User: How does this nanobody sit on its target, a DUF4864 domain-containing protein from Rhodobacterales?

Target: MKKILAAFLIIMLSTASVSSNETEYQKVIRSQIEAFSNDDMETAFEFASPSIKSIFGNYIRFGSMVRQGYPMVFRQKNLTFKETKSKNSVAFQNVLIEDLSGDLHLLRYRLILLKGSWKIAGVEFLRTEIMAI

Starting design: QVQLQESGGGSVQAGGSLKLSCAASGRIRSIFLMGWFRQAPGQDREFVATILYNGGALYADSVKGRFTISRDNAKNTGYLQMNSLKPEDTAVYYCAALVWTDDDDGDYTPYWGQGTQVTVSS

Model: The structures and binding effects here are a prediction model's presumably reasonable guesses, not measurements. Numbering is sequential along each chain, with no antibody scheme.

The binder's Leu33, Phe37 and Leu98 gather around Ile55 on a target helix. In CDR2, Leu52 and Leu58 meet target Met65, while Tyr53 reaches a strand at target Glu124 and Phe125. CDR3 also hydrogen-bonds to target Ser49, Ser51 and Arg110.

User: The binder's Pro110, in CDR3, only grazes target Ser51, Ser54 and Ile55. Does P110L weaken or strengthen the predicted grip?

Model: It greatly strengthens the predicted grip, and this design becomes the parent. Leu110 packs against target Ile55, although binder Leu98 loses target Ile52. Leucine probably covers this hydrophobic spot better than the compact proline ring.

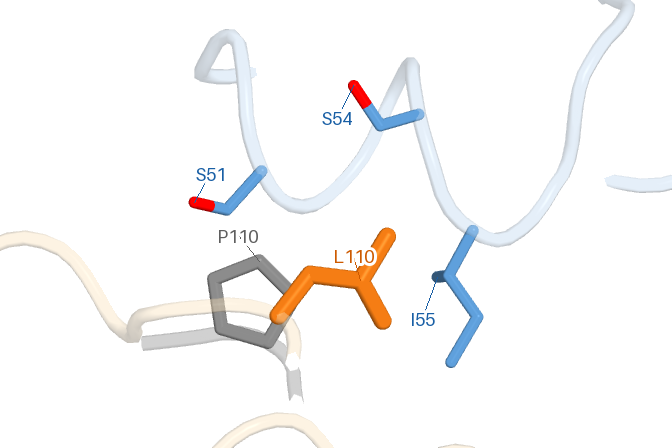
P110L beside target Ser51, Ser54 and Ile55, with the old side chain gray, the new one orange and target residues blue. Throughout, dashed lines are the polar contacts of just the one model drawn; the text counts only contacts that most of the models share.

User: Asp107 in CDR3 hydrogen-bonds to target Ser49 and Ser51 and touches Ile112. Good or bad for modelled binding: D107E?

Model: Bad, so the parent stays. Glu107 lies against target Val90 and Ile112 but loses the serine bonds, and binder Tyr108 trades its bond to target Ser51 for one to Glu124. The longer side chain may overshoot the serines.

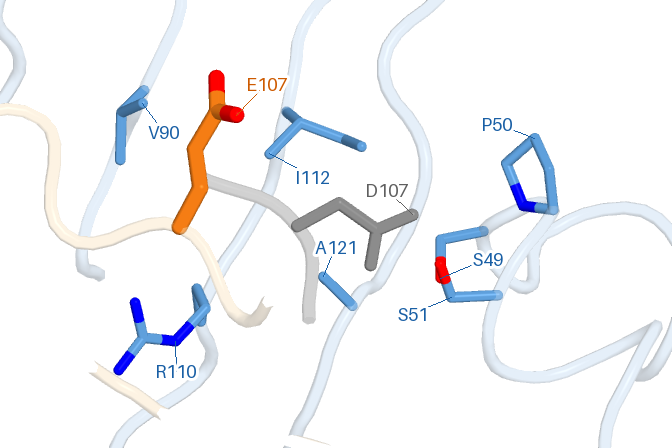
D107E with target Ser49, Ser51, Val90 and Ile112.

User: Thr109 in CDR3 has no steady target contact. Does the T109E variant show enhanced predicted affinity over the parent?

Model: No, it is predicted to be comparable, and it isn't kept. Glu109 finds no lasting partner either, which likely explains the indifference.

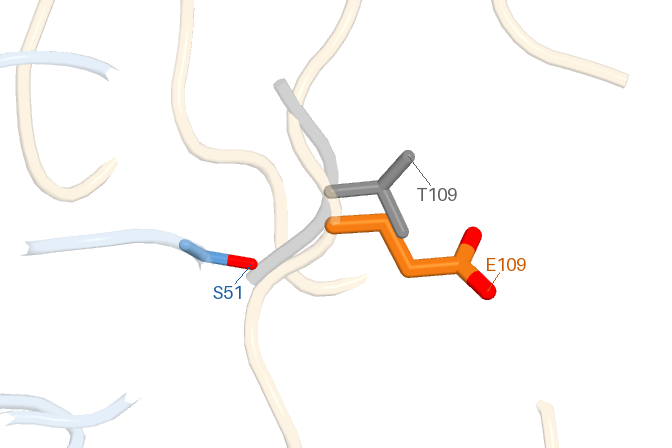
T109E with target Ser51.

User: Tyr53 in CDR2 rests on target Glu124 and hydrogen-bonds to the Phe125 backbone, while binder Leu110 covers target Ile55. Should Y53F with L110M be avoided?

Model: Yes, predicted binding drops sharply. Phe53 and Met110 keep those packing partners, but phenylalanine has no hydroxyl, and the hydrogen bond disappears. That is a plausible cause, though methionine may share the blame.

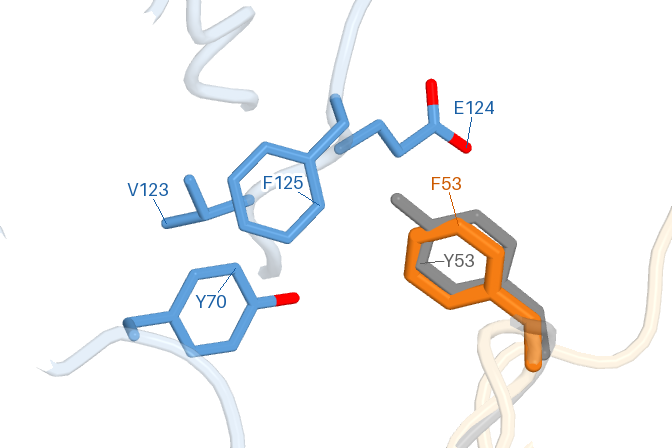
Y53F with target Glu124 and Phe125.

User: The backbone of Gly106 in CDR3 hydrogen-bonds to target Arg110. True or false: G106R strengthens predicted binding.

Model: False; computed binding gets weaker. Arg106 keeps the same bond, so the contacts don't explain it. A positive charge near target Arg110, or the loss of glycine's flexibility, might be responsible.

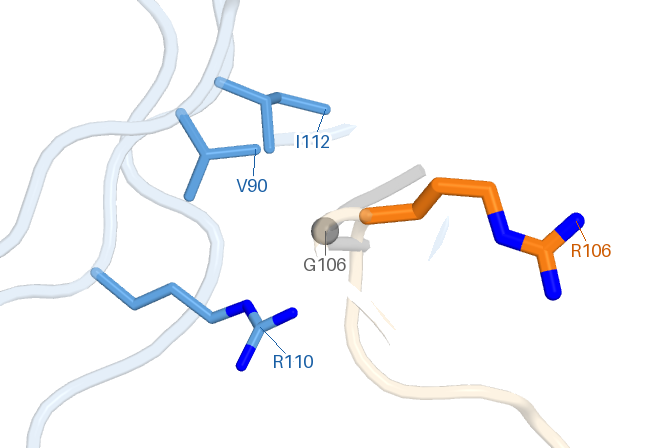
G106R with target Val90, Arg110 and Ile112.

User: Binder Tyr53 bonds to the target's Phe125 backbone, and Ala96 in CDR3 just brushes target Ile55. Does Y53W with A96L weaken or strengthen the modelled grip?

Model: It weakens the modelled grip greatly. Trp53 hydrogen-bonds to target Tyr70 and the Val123 backbone, and Leu96 presses on target Ile55. However, binder Leu98, Asp107 and Tyr108 each lose a contact with target Ser51. The added bulk at either position may nudge CDR3 out of place.

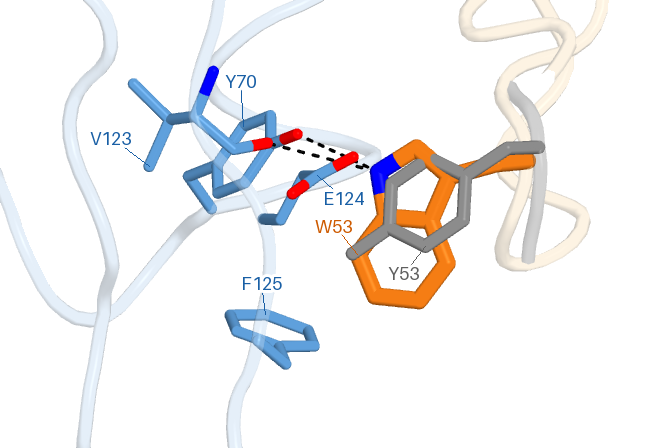
Y53W with target Tyr70, Val123, Glu124 and Phe125.

User: Binder Leu110 sits against target Ile55. Good or bad for predicted binding: L110F?

Model: Very bad, in the prediction. Phe110 touches both target Ser54 and Ile55, so lost contact is no explanation. A rigid ring may fit this helix surface less comfortably than branched leucine.

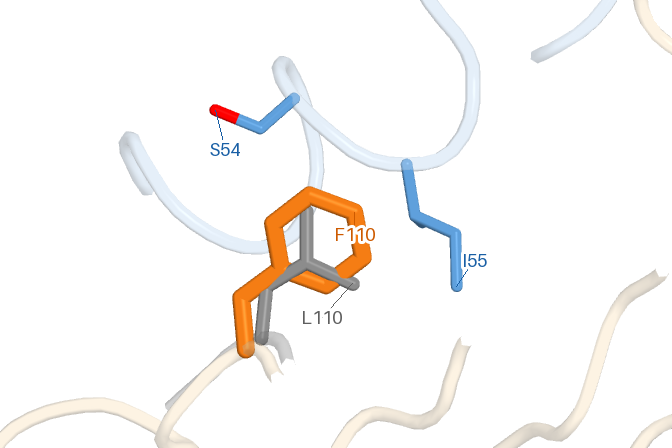
L110F with target Ser54 and Ile55.

User: Asn54 in CDR2 skims target Phe125, and Leu98 in CDR3 lies on target Ser51 and Ile55. Does N54M with L98Q enhance computed affinity over the parent?

Model: No, computed affinity is much diminished. Met54 packs against target Phe125, and Gln98 hydrogen-bonds to target Ser51. Yet binder Tyr53 loses its hold on the strand, and Asp107 loses a bond to that serine. The new contacts may displace useful ones, and a polar amide may suit target Ile55 poorly.

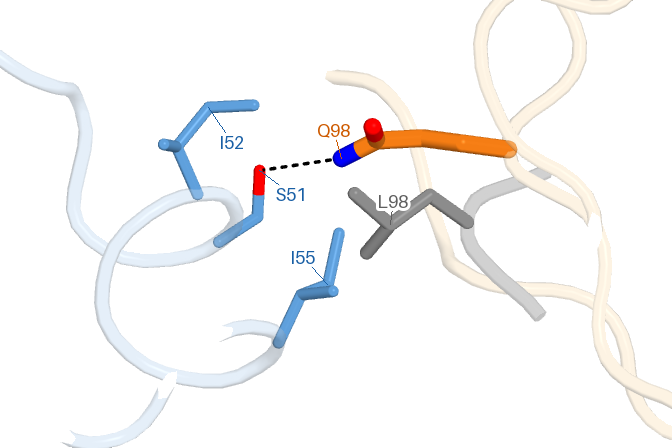
L98Q with target Ser51, Ile52 and Ile55.

User: Thr50 in CDR2 hardly reaches target Phe56 and Met65, binder Leu98 meets target Ser51 and Ile55, and binder Asp107 bonds to target Ser49 and Ser51. Should T50Q, L98I and D107E together be avoided?

Model: Yes, expected binding falls steeply. The binder cannot be placed reliably, so there are no new contacts to interpret. D107E is unfavorable alone and may contribute.

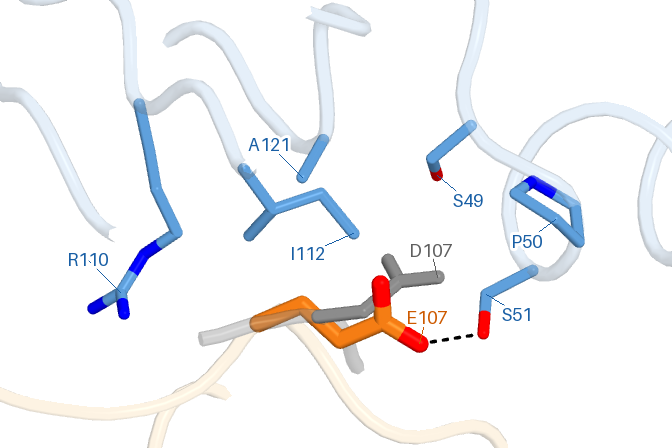
D107E with target Ser49, Ser51 and Ile112.

User: Binder Thr50 has only that faint contact with target Phe56 and Met65. True or false: T50E strengthens modelled binding.

Model: False; modelled binding gets far weaker. Glu50 rests against target Phe56 and forms a salt bridge with Arg61, while binder Leu52 loses target Tyr70. Burying a charge beside hydrophobic residues probably costs more than the bridge returns.

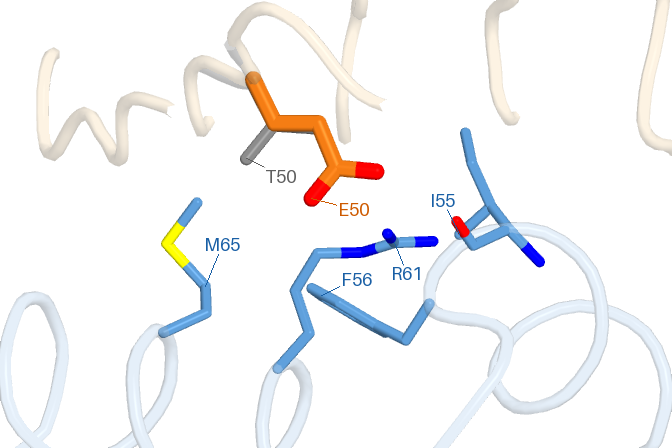
T50E with target Phe56, Arg61 and Met65.

User: Binder Asn54 grazes target Phe125. Tyr108 in CDR3 lies against target Arg110 and Ala121, its backbone bonding to Ser51. Does N54G with Y108K weaken or strengthen the predicted grip?

Model: It weakens the predicted grip severely. Neither new residue holds a steady contact, and binder Tyr53 leaves the strand as CDR1's Arg29 and Ser30 engage target Glu124. The binder seems to shift, perhaps partly because lysine is unwelcome near target Arg110.

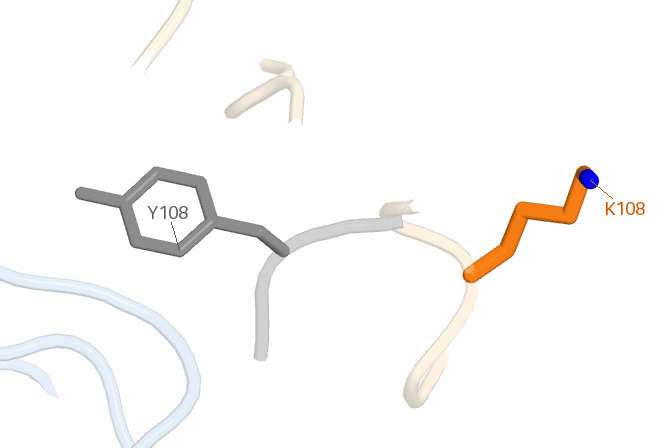
Y108K, with the old binder laid onto the new pose and no target residue close enough to draw.

User: Binder Asn54 skims target Phe125, binder Asp107 holds target Ser49, Ser51 and Ile112, and binder Thr109 has no regular partner. Good or bad for computed binding: N54H, D107S and T109D?

Model: Good, and this becomes the parent. His54 nestles against target Gly69, Tyr70 and Phe125, hydrogen-bonding to Tyr70. Ser107 has no stable contact, and Asp109 only brushes target Ser51. Histidine's polar ring may suit that aromatic patch enough to offset the lost serine bonds, but no mutation is isolated here.

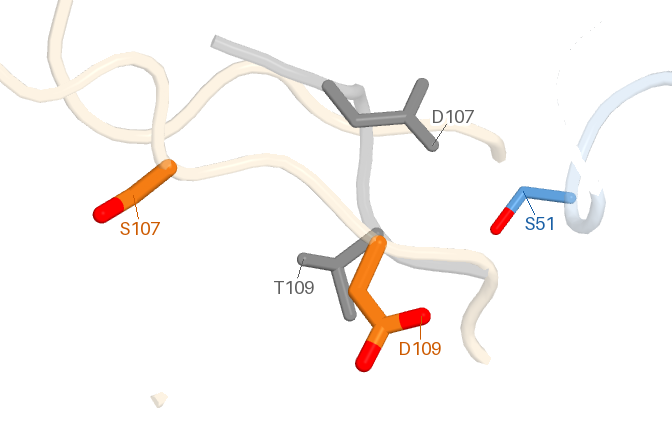
D107S and T109D with target Ser51, the old binder laid onto the new pose.

User: In this parent, Thr50 lightly touches target Ile55, Phe56 and Met65, while binder Leu98 and Leu110 meet target Ile52 and Ile55, respectively. Does the T50Y, L98W and L110Y variant show enhanced predicted affinity?

Model: No, predicted affinity is greatly diminished. Tyr50 finds target Phe56 and Met65, Trp98 target Ile52, Ala121 and Gly122, and Tyr110 target Ile55. But binder Phe32 and Tyr53 lose strand contacts, suggesting that the large rings prop the surfaces apart.

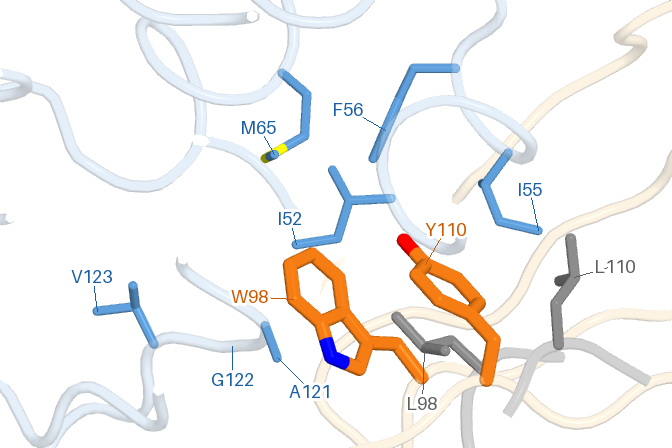
L98W and L110Y with target Ile52, Ile55, Ala121 and Gly122.

User: Phe32 in CDR1 lies on target Gly122 and Val123. Binder Tyr108 now bonds to target Ser49 and touches Ser51, Ile112 and Ala121. Should F32W with Y108D be avoided?

Model: No, the pair boosts predicted binding and gives the new parent. Trp32 keeps the strand contacts, adds target Ile52 and Tyr70, and hydrogen-bonds to Tyr70 and the Val123 backbone. Asp108 bonds to target Ser51, and binder Asp104 gains a salt bridge with target Arg110. Tryptophan's broader ring and NH plausibly help, though either mutation could drive the gain.

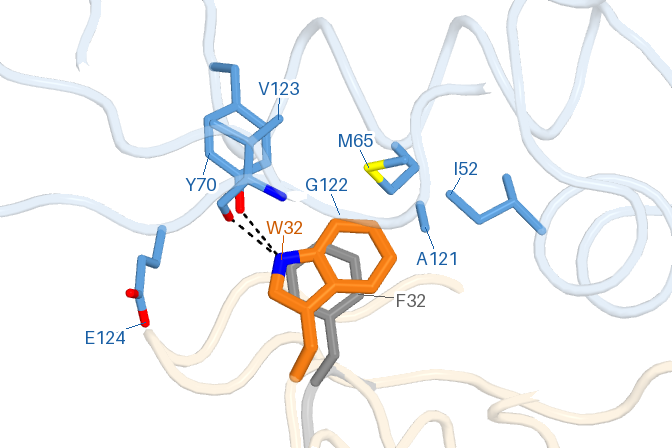
F32W with target Ile52, Tyr70, Gly122 and Val123.

User: Binder Leu98 now rests on target Ser51 and Ile55, and binder Ser107 grazes target Arg110. True or false: L98S with S107Y strengthens expected binding.

Model: False; expected binding gets weaker. Ser98 scarcely reaches target Ala121, Tyr107 only skims target Arg110 and Ile112, and binder Trp32 loses its packing with target Tyr70. Removing leucine probably leaves the helix less well covered.

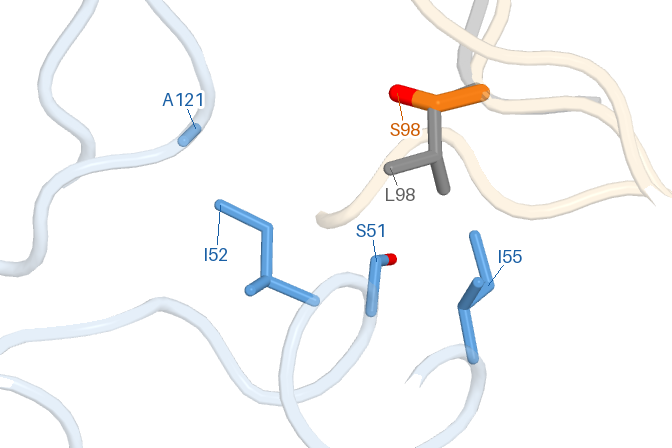
L98S with target Ser51, Ile52, Ile55 and Ala121.

User: Trp100 in CDR3 spans target Phe92, Arg110, Gly122 and Glu124. Does W100Q weaken or strengthen the modelled grip?

Model: Neither, the modelled grip is essentially unchanged, and the parent stays. Gln100 retains only target Arg110, so the ring's other contacts apparently add little overall.

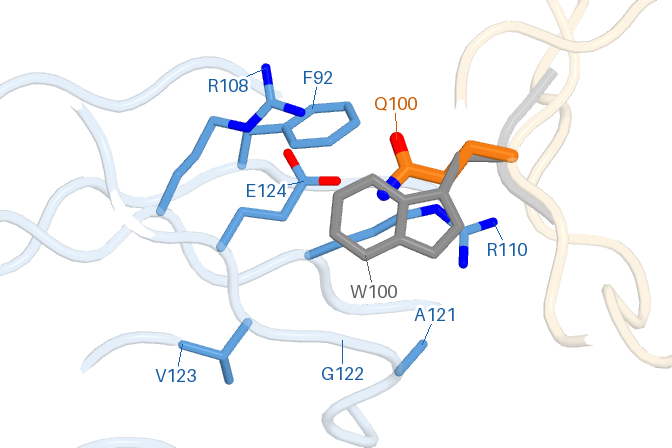
W100Q with target Phe92, Arg110, Gly122 and Glu124.

User: Binder Thr50 now meets target Phe56, binder Tyr53 holds target Glu124 and Phe125, and binder Leu98 covers target Ser51 and Ile55. Good or bad for predicted binding: T50Q, Y53F and L98D?

Model: Bad, by the prediction. Gln50 adds a hydrogen bond to the target's Ile55 backbone, but Phe53 has no lasting contact, and Asp98 merely brushes target Ile52 and Ala121. Losing the hydroxyl and the leucine's packing likely outweighs the new bond.

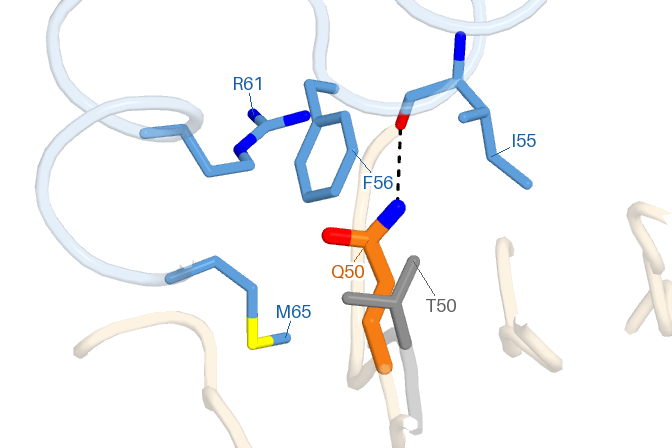
T50Q with target Ile55, Phe56, Arg61 and Met65.

User: In CDR2, Gly56 grazes target Gln68, to which the binder's Ala57 backbone bonds. Asp104 in CDR3 touches target Val90 and pairs with Arg110. Does the G56F, A57G and D104K variant show enhanced computed affinity?

Model: No, computed affinity is comparable, and it isn't kept. The new phenylalanine lies against target Gln68 and Gly69, while Gly57 loses the backbone bond and Lys104 the salt bridge. Gains and losses may cancel, or these contacts may matter little.

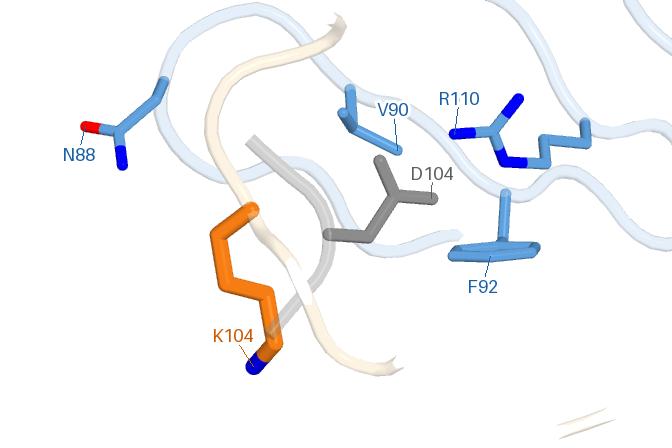
D104K with target Asn88, Val90, Phe92 and Arg110.

User: Which design is best overall?

Model: The one carrying F32W, N54H, D107S, Y108D, T109D and P110L. It is predicted to bind far better than the starting design, with a confidently modelled interface.

Final design: QVQLQESGGGSVQAGGSLKLSCAASGRIRSIWLMGWFRQAPGQDREFVATILYHGGALYADSVKGRFTISRDNAKNTGYLQMNSLKPEDTAVYYCAALVWTDDDDGSDDLYWGQGTQVTVSS

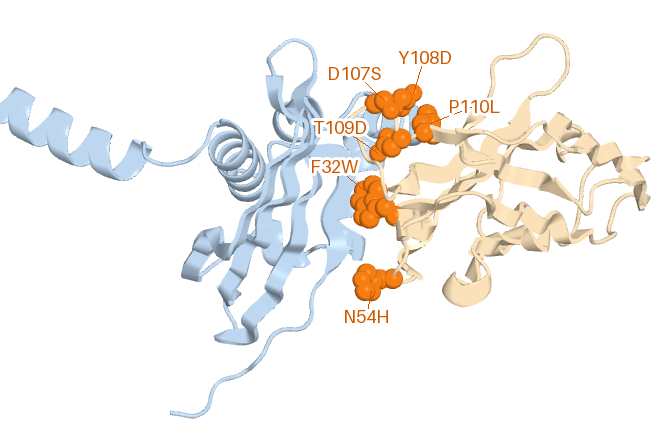
The whole final complex, target pale blue and binder pale orange, with side chains that differ from the start as orange spheres.

User: What does this target want from a binder?

Model: The predictions favor medium-sized aliphatic side chains around target Ile55: leucine at binder position 110, the clearest single gain, and probably leucine at 98, beside the framework's Phe37.

Around target Tyr70 and the strand from Gly122 to Phe125, they favor rings that can also hydrogen-bond: binder Trp32, Tyr53 and His54. Near target Ser51 and Arg110, they favor short polar or acidic residues. In the final design, binder Asp108 and Asp109 both bond to that serine, and Asp109 pairs with the arginine. These preferences rest mostly on combined mutations. Binder position 100 looks more tolerant, accepting glutamine.

On the binder, the predictions argue against phenylalanine at 110, glutamate at 50 or 107, and arginine at 106. Less directly, they discourage lysine at 108, replacing Tyr53 or Leu98, and crowding the target helix with large rings. They favor added contacts that leave Tyr53 on the strand and the leucines on the helix.